Student: The target is protein N-terminal glutamine amidohydrolase from Thiotrichales, possibly just one domain of it. Its sequence is: MKLPEREHYRYQSRYCEENIWHLCQQPEFRHSEVVVMAATGRFFPILCQRSASTPTEPLLWDYHVVLLWHAAPDVRYLLDFDTTLPFCTPVADYFRQAFLDESVLKPRFVPLFRVMPSVEYAEKLLSDRRHMRDANGWLAEPPPWPPTSVTDSNLHKFTDMSDADYGQILTAAQVLMHTGKLRQ

The starting design is a 63-residue minibinder: MTENEKFDERYSEVANKILEDIIKLNKEKGLKSISLLSYDEYSDELKEDVKELYKLHQKFKAR

Computed backbone of the complex, before any changes:
Amino acid sequence: MKLPEREHYRYQSRYCEENIWHLCQQPEFRHSEVVVMAATGRFFPILCQRSASTPTEPLLWDYHVVLLWHAAPDVRYLLDFDTTLPFCTPVADYFRQAFLDESVLKPRFVPLFRVMPSVEYAEKLLSDRRHMRDANGWLAEPPPWPPTSVTDSNLHKFTDMSDADYGQILTAAQVLMHTGKLRQ
Amino acid sequence: MTENEKFDERYSEVANKILEDIIKLNKEKGLKSISLLSYDEYSDELKEDVKELYKLHQKFKAR
Repeated sequence: MKLPEREHYRYQSRYCEENIWHLCQQPEFRHSEVVVMAATGRFFPILCQRSASTPTEPLLWDYHVVLLWHAAPDVRYLLDFDTTLPFCTPVADYFRQAFLDESVLKPRFVPLFRVMPSVEYAEKLLSDRRHMRDANGWLAEPPPWPPTSVTDSNLHKFTDMSDADYGQILTAAQVLMHTGKLRQ
Repeated sequence: MTENEKFDERYSEVANKILEDIIKLNKEKGLKSISLLSYDEYSDELKEDVKELYKLHQKFKAR
């Protein structure tokens, strides 16, 4: 089976929610899920990220967005544009390599995972990129494509793990359990 | 305290110290996003702690 290649899809560094939004538009991912990662304490550590200077350095994200792809009945990949792991990494391998064990982290650093259907994410996400602007301009160069909304932003409803409107908020163990079973 | 309990305590100590130090360094640099902080800006102590964390993490996963 030929795996999706990172280079075939739209990518802009630091705009993971939009990179995944465009990935969700592809026919092969229409029945996938989106996973939004965030911690209650504003930041969570993650390993194996391109933005880190070394593979051993933990990177702190405020949020991160990846795709959970159902490639076959018993085959699940996470697709992460920003990982130094393979673009398509088996879910268990991704969690084993990219996350510190949550039992040794202070609770505020433990990430939670919002899992929702890719079709719903593509329909509901509104970002006018206001979170990437300050008084001096852009915090990072914006994508060459239009934002998903010109006037509105509801990104906080995806990244705030106290918000219950979209998807399910799972622990890492619950994500692994979710992917280890066929959907019932 | 068992050897596993001592290991877990050290792993937790190193992991959480690194995270607090990175957050503190980000604040000192006035960066709006913590992801803008590069490894080259870490102190020698923080760099050594990151190396130790990697070793501890590999041992933890091997158990």

Where does it sit?

Tutor: Its two helices and connecting loop cover a site that includes the target's hydrophobic Pro45, Leu60, Leu100, Val104 and Phe109, along with charged residues such as Arg96, Asp101 and Lys106. All structures and binding outcomes here are computed, not measured. Each step is compared with the best design so far.

Student: Start with p.Ile18Val, in the binder's first helix. Ile18 only grazes the target's Pro58.

Tutor: Predicted binding is much stronger, and the replacement is kept. Valine also just grazes Pro58. Elsewhere, binder Glu20 gains packing on target Lys106 and binder Lys32 loses a hydrogen bond, but these shifts hardly explain so large a gain.

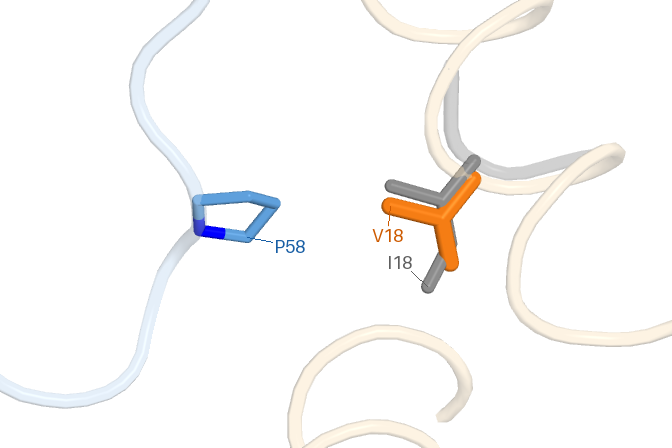
Binder replacement p.Ile18Val beside Pro58, with the old side chain gray, the new one orange and target residues blue. Only one of the repeated predictions is pictured each time, with dashes for its possible hydrogen bonds; only those that persist from model to model count as bonds in the text.

Student: What about p.Ala15Ile, in the same helix, where alanine lightly touches target Leu105?

Tutor: The predicted effect is strongly negative, so Ala15 stays. Isoleucine packs on target Leu100 and Val104, but binder Tyr11 loses its contacts with Asp101, and binder Asn16 its packing on Leu105. The branched side chain probably crowds its neighbors out of position.

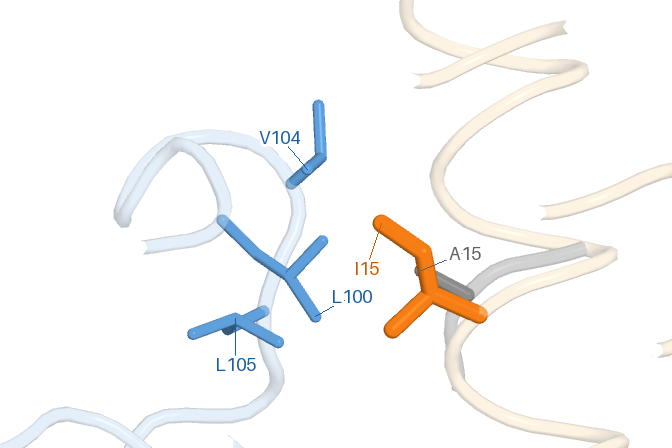
Replacement p.Ala15Ile with target Leu100, Val104 and Leu105.

Student: Binder Ser12 packs on target Val104 and hydrogen-bonds to its backbone. What does p.Ser12Arg do?

Tutor: It weakens predicted binding and is dropped. Arginine keeps the packing but loses the hydrogen bond, which suggests that a short hydroxyl suits this close approach to the backbone.

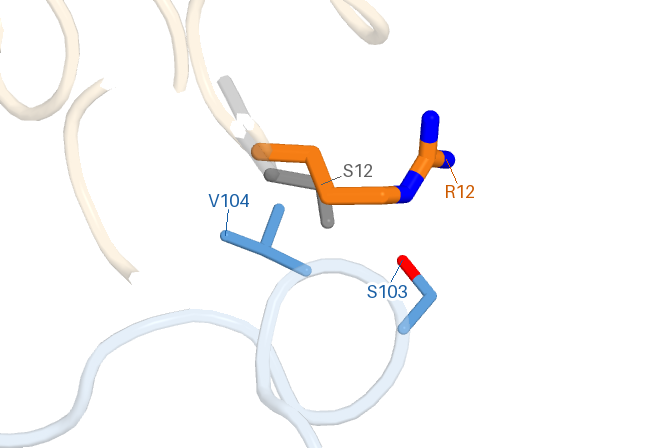
Replacement p.Ser12Arg with target Ser103 and Val104.

Student: This step pairs p.Leu19Tyr with p.Glu20Ala. Binder Leu19 packs on target Pro45, Leu60 and Phe109, while Glu20 packs on Lys106 and Phe109 and forms salt bridges with Lys106 and Arg108.

Tutor: Predicted binding is much weaker, and neither is kept. Tyrosine additionally reaches target Pro58, Leu100 and Leu105, but alanine gives up the salt bridges, and binder Tyr11 loses its hold on Asp101. Crowding, lost charge pairing or both could be responsible.

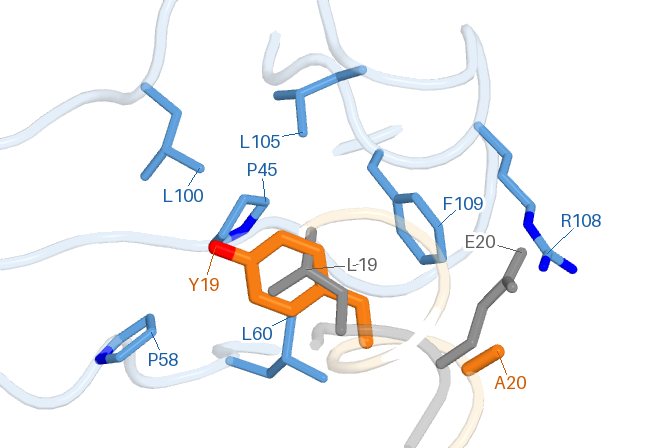
Replacements p.Leu19Tyr and p.Glu20Ala with target Pro45, Pro58, Leu60, Leu100, Leu105, Arg108 and Phe109.

Student: In the binder's loop, Ser35 hydrogen-bonds to target Arg14. How does p.Ser35Ala fare?

Tutor: Predicted binding is about the same, and serine stays. Alanine loses that bond and packs on target Trp61, so the bond may be dispensable, or the packing may offset it.

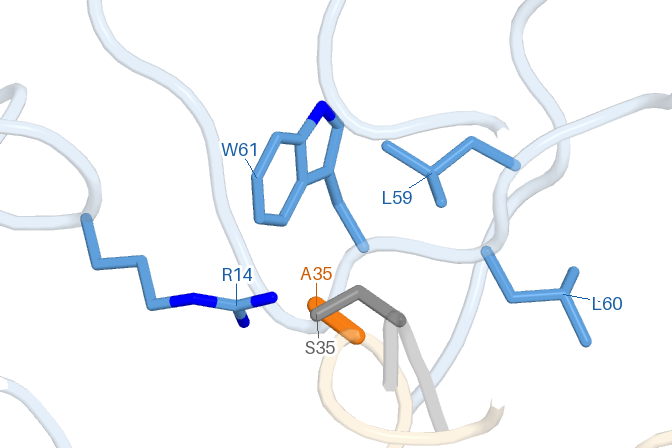
Replacement p.Ser35Ala with target Arg14, Leu59, Leu60 and Trp61.

Student: Next come p.Tyr11Arg and p.Ile23Lys, in the first helix. Tyr11 packs on target Leu100, Asp101 and Val104 and hydrogen-bonds to the Asp101 backbone. Ile23 packs on target Phe43 and Phe109.

Tutor: Together they have a negative predicted effect and are discarded. Arg11 forms a salt bridge with Asp101 and still touches Val104, but loses Leu100 and the backbone bond. Lys23 keeps Phe43, leaves Phe109 and brings its positive charge near target Arg108. Either the lost contacts or the repulsion might outweigh the new salt bridge.

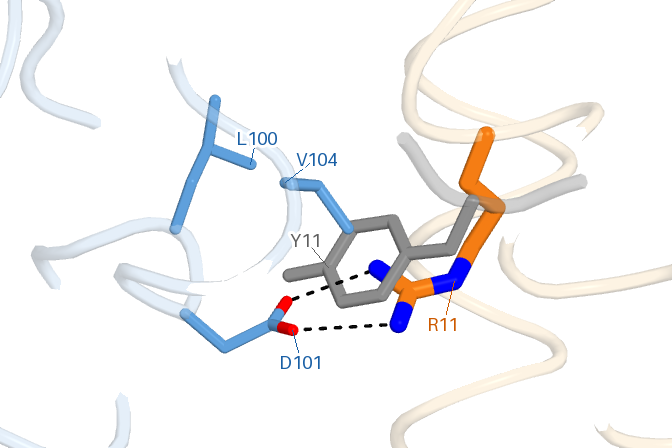
Replacement p.Tyr11Arg with target Leu100, Asp101 and Val104.

Student: And p.Lys61Ile, in the binder's second helix? Lys61 lies against target Arg96, which is also positive.

Tutor: Predicted binding is stronger, and Ile61 joins Val18 in the best design so far. It packs on target Arg96 and Gln97, while binder Ser33 gains a hydrogen bond to Arg14. The likely benefit is that repulsion gives way to nonpolar contact, since even polar side chains have carbon stretches to pack against.

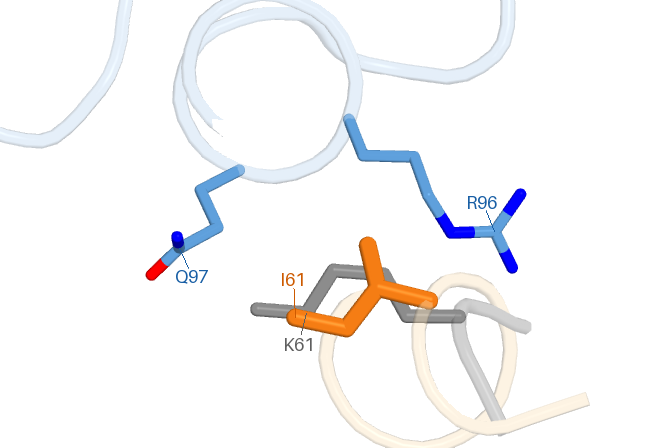
Replacement p.Lys61Ile with target Arg96 and Gln97.

Student: Now take p.Val18Pro with p.Leu19Ala. Val18 brushes target Pro58, and Leu19 currently packs on Pro45, Pro58 and Phe109.

Tutor: The pair makes predicted binding much weaker and is not retained. Binder Pro18 has no stable target contact, and Ala19 touches Leu60 and Phe109 but neither target proline. Proline may distort the helix, and alanine may underfill the hydrophobic patch, but this step cannot separate the two.

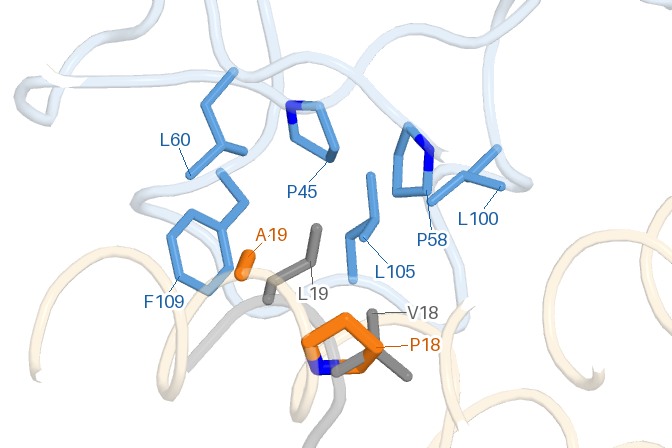
Replacements p.Leu19Ala and p.Val18Pro with target Pro45, Pro58, Leu60, Leu100, Leu105 and Phe109.

Student: Binder Tyr42, in the loop, hydrogen-bonds to target Glu57. What happens with p.Tyr42Phe?

Tutor: The predicted effect is neutral, so tyrosine remains. Phenylalanine lacks the hydroxyl and only skims Glu57. The bond seems to add little, perhaps because water can replace it.

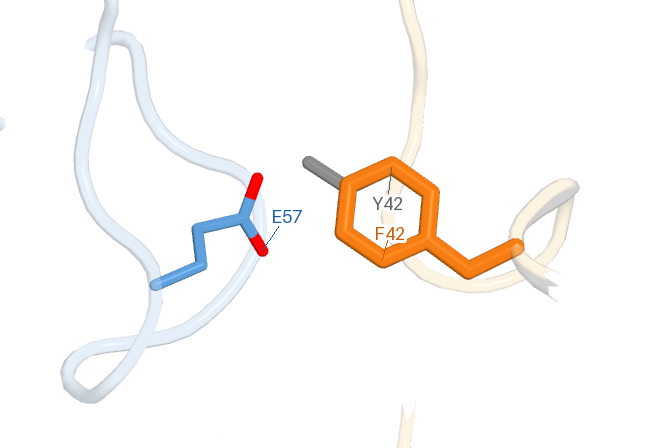
Replacement p.Tyr42Phe with target Glu57.

Student: How about p.Asp8Leu, early in the first helix? Asp8 sits near the target's similarly charged Asp101.

Tutor: Predicted binding hardly changes, and Asp8 is retained. Leucine removes the like charge but makes only glancing contact with target Val104, and binder Tyr11 stops packing on Asp101. The repulsion may be mild, or its relief offset by that loss.

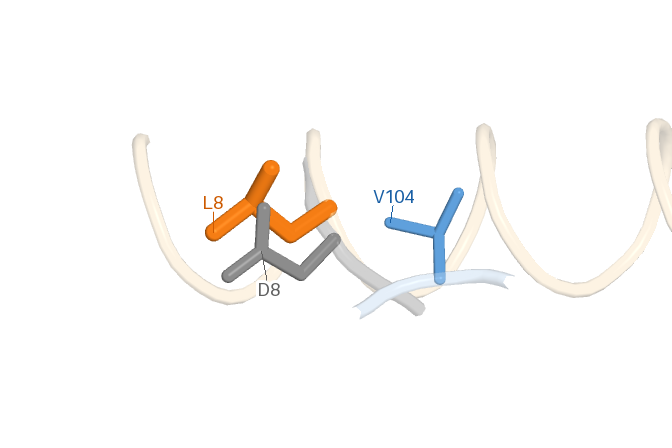
Replacement p.Asp8Leu with target Val104.

Student: Another step combines p.Ser12Asp and p.Glu20Ala. Ser12 has its hydrogen bond to the target's Val104 backbone, and Glu20 its packing and salt bridges around Lys106, Arg108 and Phe109.

Tutor: The predicted effect is strongly negative, and both are dropped. Asp12 packs on Val104 without the bond, Ala20 has no lasting target contact, and binder Asn16 loses its bond to the Lys106 backbone. This polar network probably matters. Both designs with Ala20 fare much worse, though each carries another replacement.

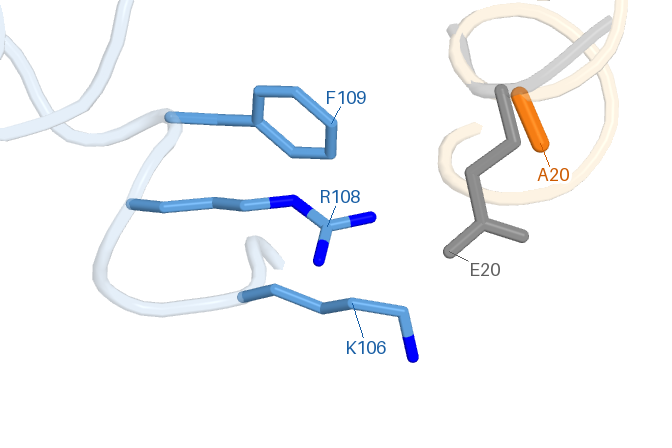
Replacement p.Glu20Ala with target Lys106, Arg108 and Phe109.

Student: In the loop, binder Tyr39 packs on target Thr54 and hydrogen-bonds through its backbone to Ser53. What of p.Tyr39Phe?

Tutor: Predicted binding is essentially unchanged, and Tyr39 stays. Phenylalanine keeps both interactions, presumably because neither needs the hydroxyl.

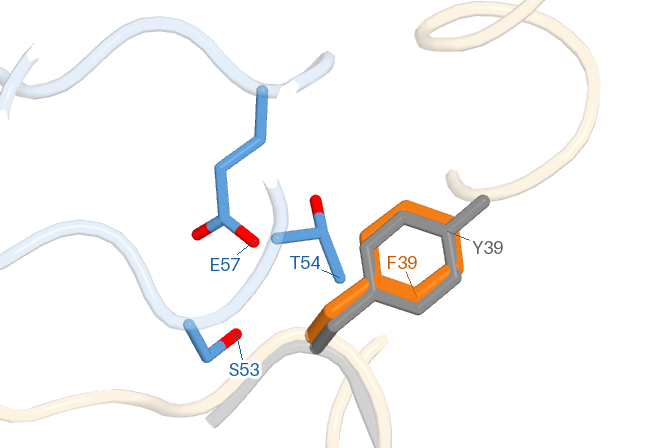
Replacement p.Tyr39Phe with target Ser53, Thr54 and Glu57.

Student: What does p.Leu19Lys do to the spot where leucine meets target Pro45, Pro58 and Phe109?

Tutor: Predicted binding is far weaker, so leucine remains. The binder cannot be placed reliably, which leaves the new contacts unknown. Burying a charge in a hydrophobic patch is a plausible cause.

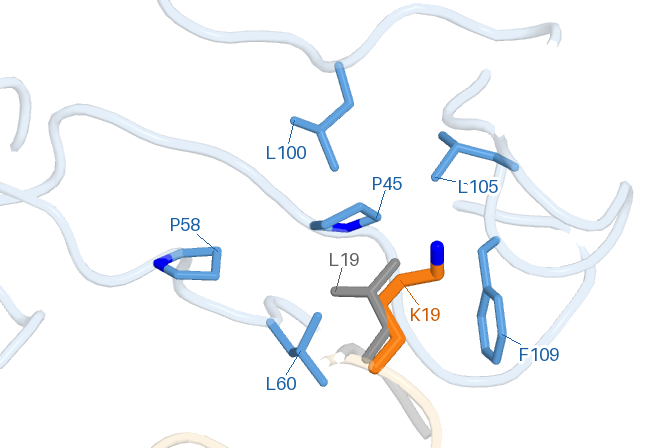
Replacement p.Leu19Lys with target Pro45, Pro58, Leu60, Leu100, Leu105 and Phe109.

Student: And p.Phe60His, in the second helix, where Phe60 rests on target Asp101?

Tutor: The predicted effect is negligible, and Phe60 is kept. Histidine packs on Asp101 too, so either ring appears to serve.

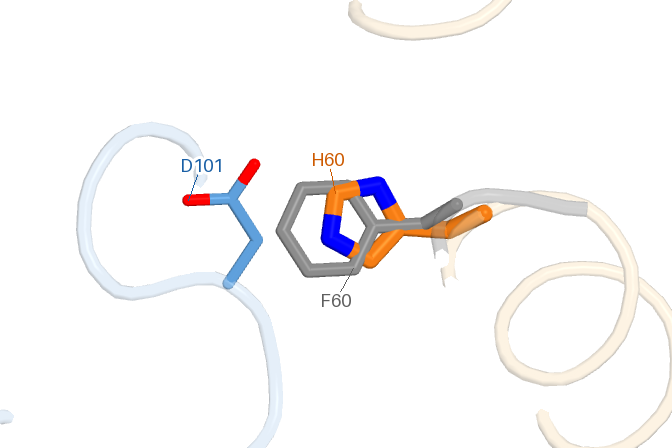
Replacement p.Phe60His with target Asp101.

Student: Consider p.Ile23Thr with p.Ser33Leu. Ile23 now packs on target Phe43, Leu60 and Phe109, and Ser33, in the loop, hydrogen-bonds to target Arg14.

Tutor: Predicted binding is stronger, and both are carried forward. Thr23 keeps only Phe109. Leu33 trades the hydrogen bond for packing on target Met132 and Leu139, while binder Ser35 gains a backbone bond to Arg14 and contact with Leu59. The new hydrophobic packing could explain the gain, but neither replacement is tested alone.

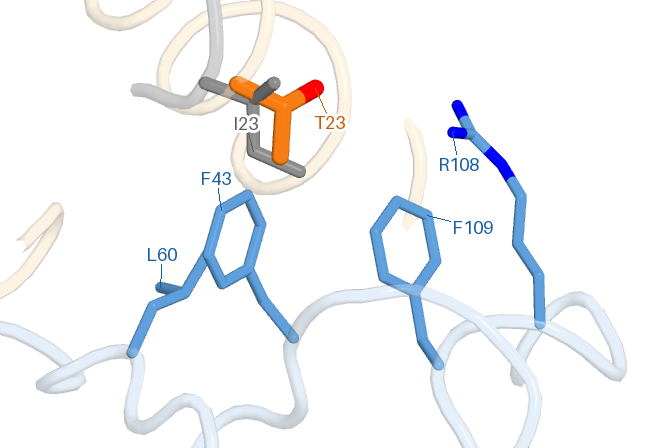
Replacement p.Ile23Thr with target Phe43, Leu60, Arg108 and Phe109.

Student: Which design is best overall?

Tutor: The one carrying p.Ile18Val, p.Ile23Thr, p.Ser33Leu and p.Lys61Ile. Its predicted binding is much stronger than the starting design's, and its interface is modelled with confidence. Its sequence is: MTENEKFDERYSEVANKVLEDITKLNKEKGLKLISLLSYDEYSDELKEDVKELYKLHQKFIAR

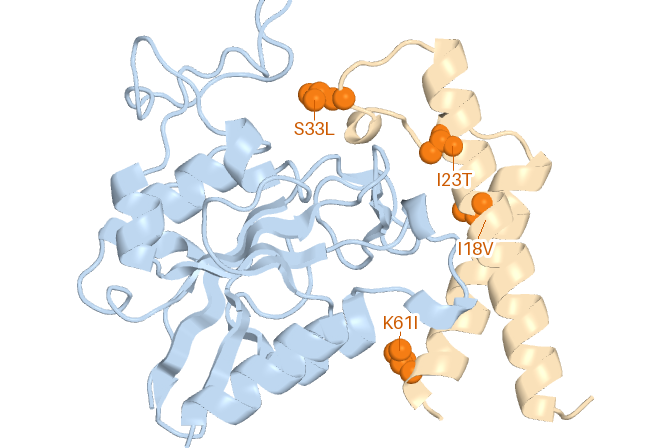
The final complex, with the target pale blue, the binder pale orange and side chains that differ from the start as orange spheres.

Student: So what does this target want from a binder?

Tutor: The predictions favor a closely fitted first helix. Binder Leu19 supplies a medium-sized hydrophobic side chain to target Pro45 and Phe109, with small Ala15 nearby and valine preferred over isoleucine at 18. Binder Tyr11, Ser12 and Asn16 hydrogen-bond to the target backbone at Asp101, Val104 and Lys106, and acidic Glu20 pairs with Lys106, though only Ser12 among these four is tested alone.

Farther out, they favor an uncharged, nonpolar residue at binder position 61 against target Arg96 and, together with Thr23, leucine at 33 against Met132 and Leu139. Binder positions 8, 35, 39, 42 and 60 tolerate the replacements tried. The predictions argue against bulk at 15, arginine at 12, lysine at 19 or 61 and, less certainly, proline at 18 or loss of the acid at 20.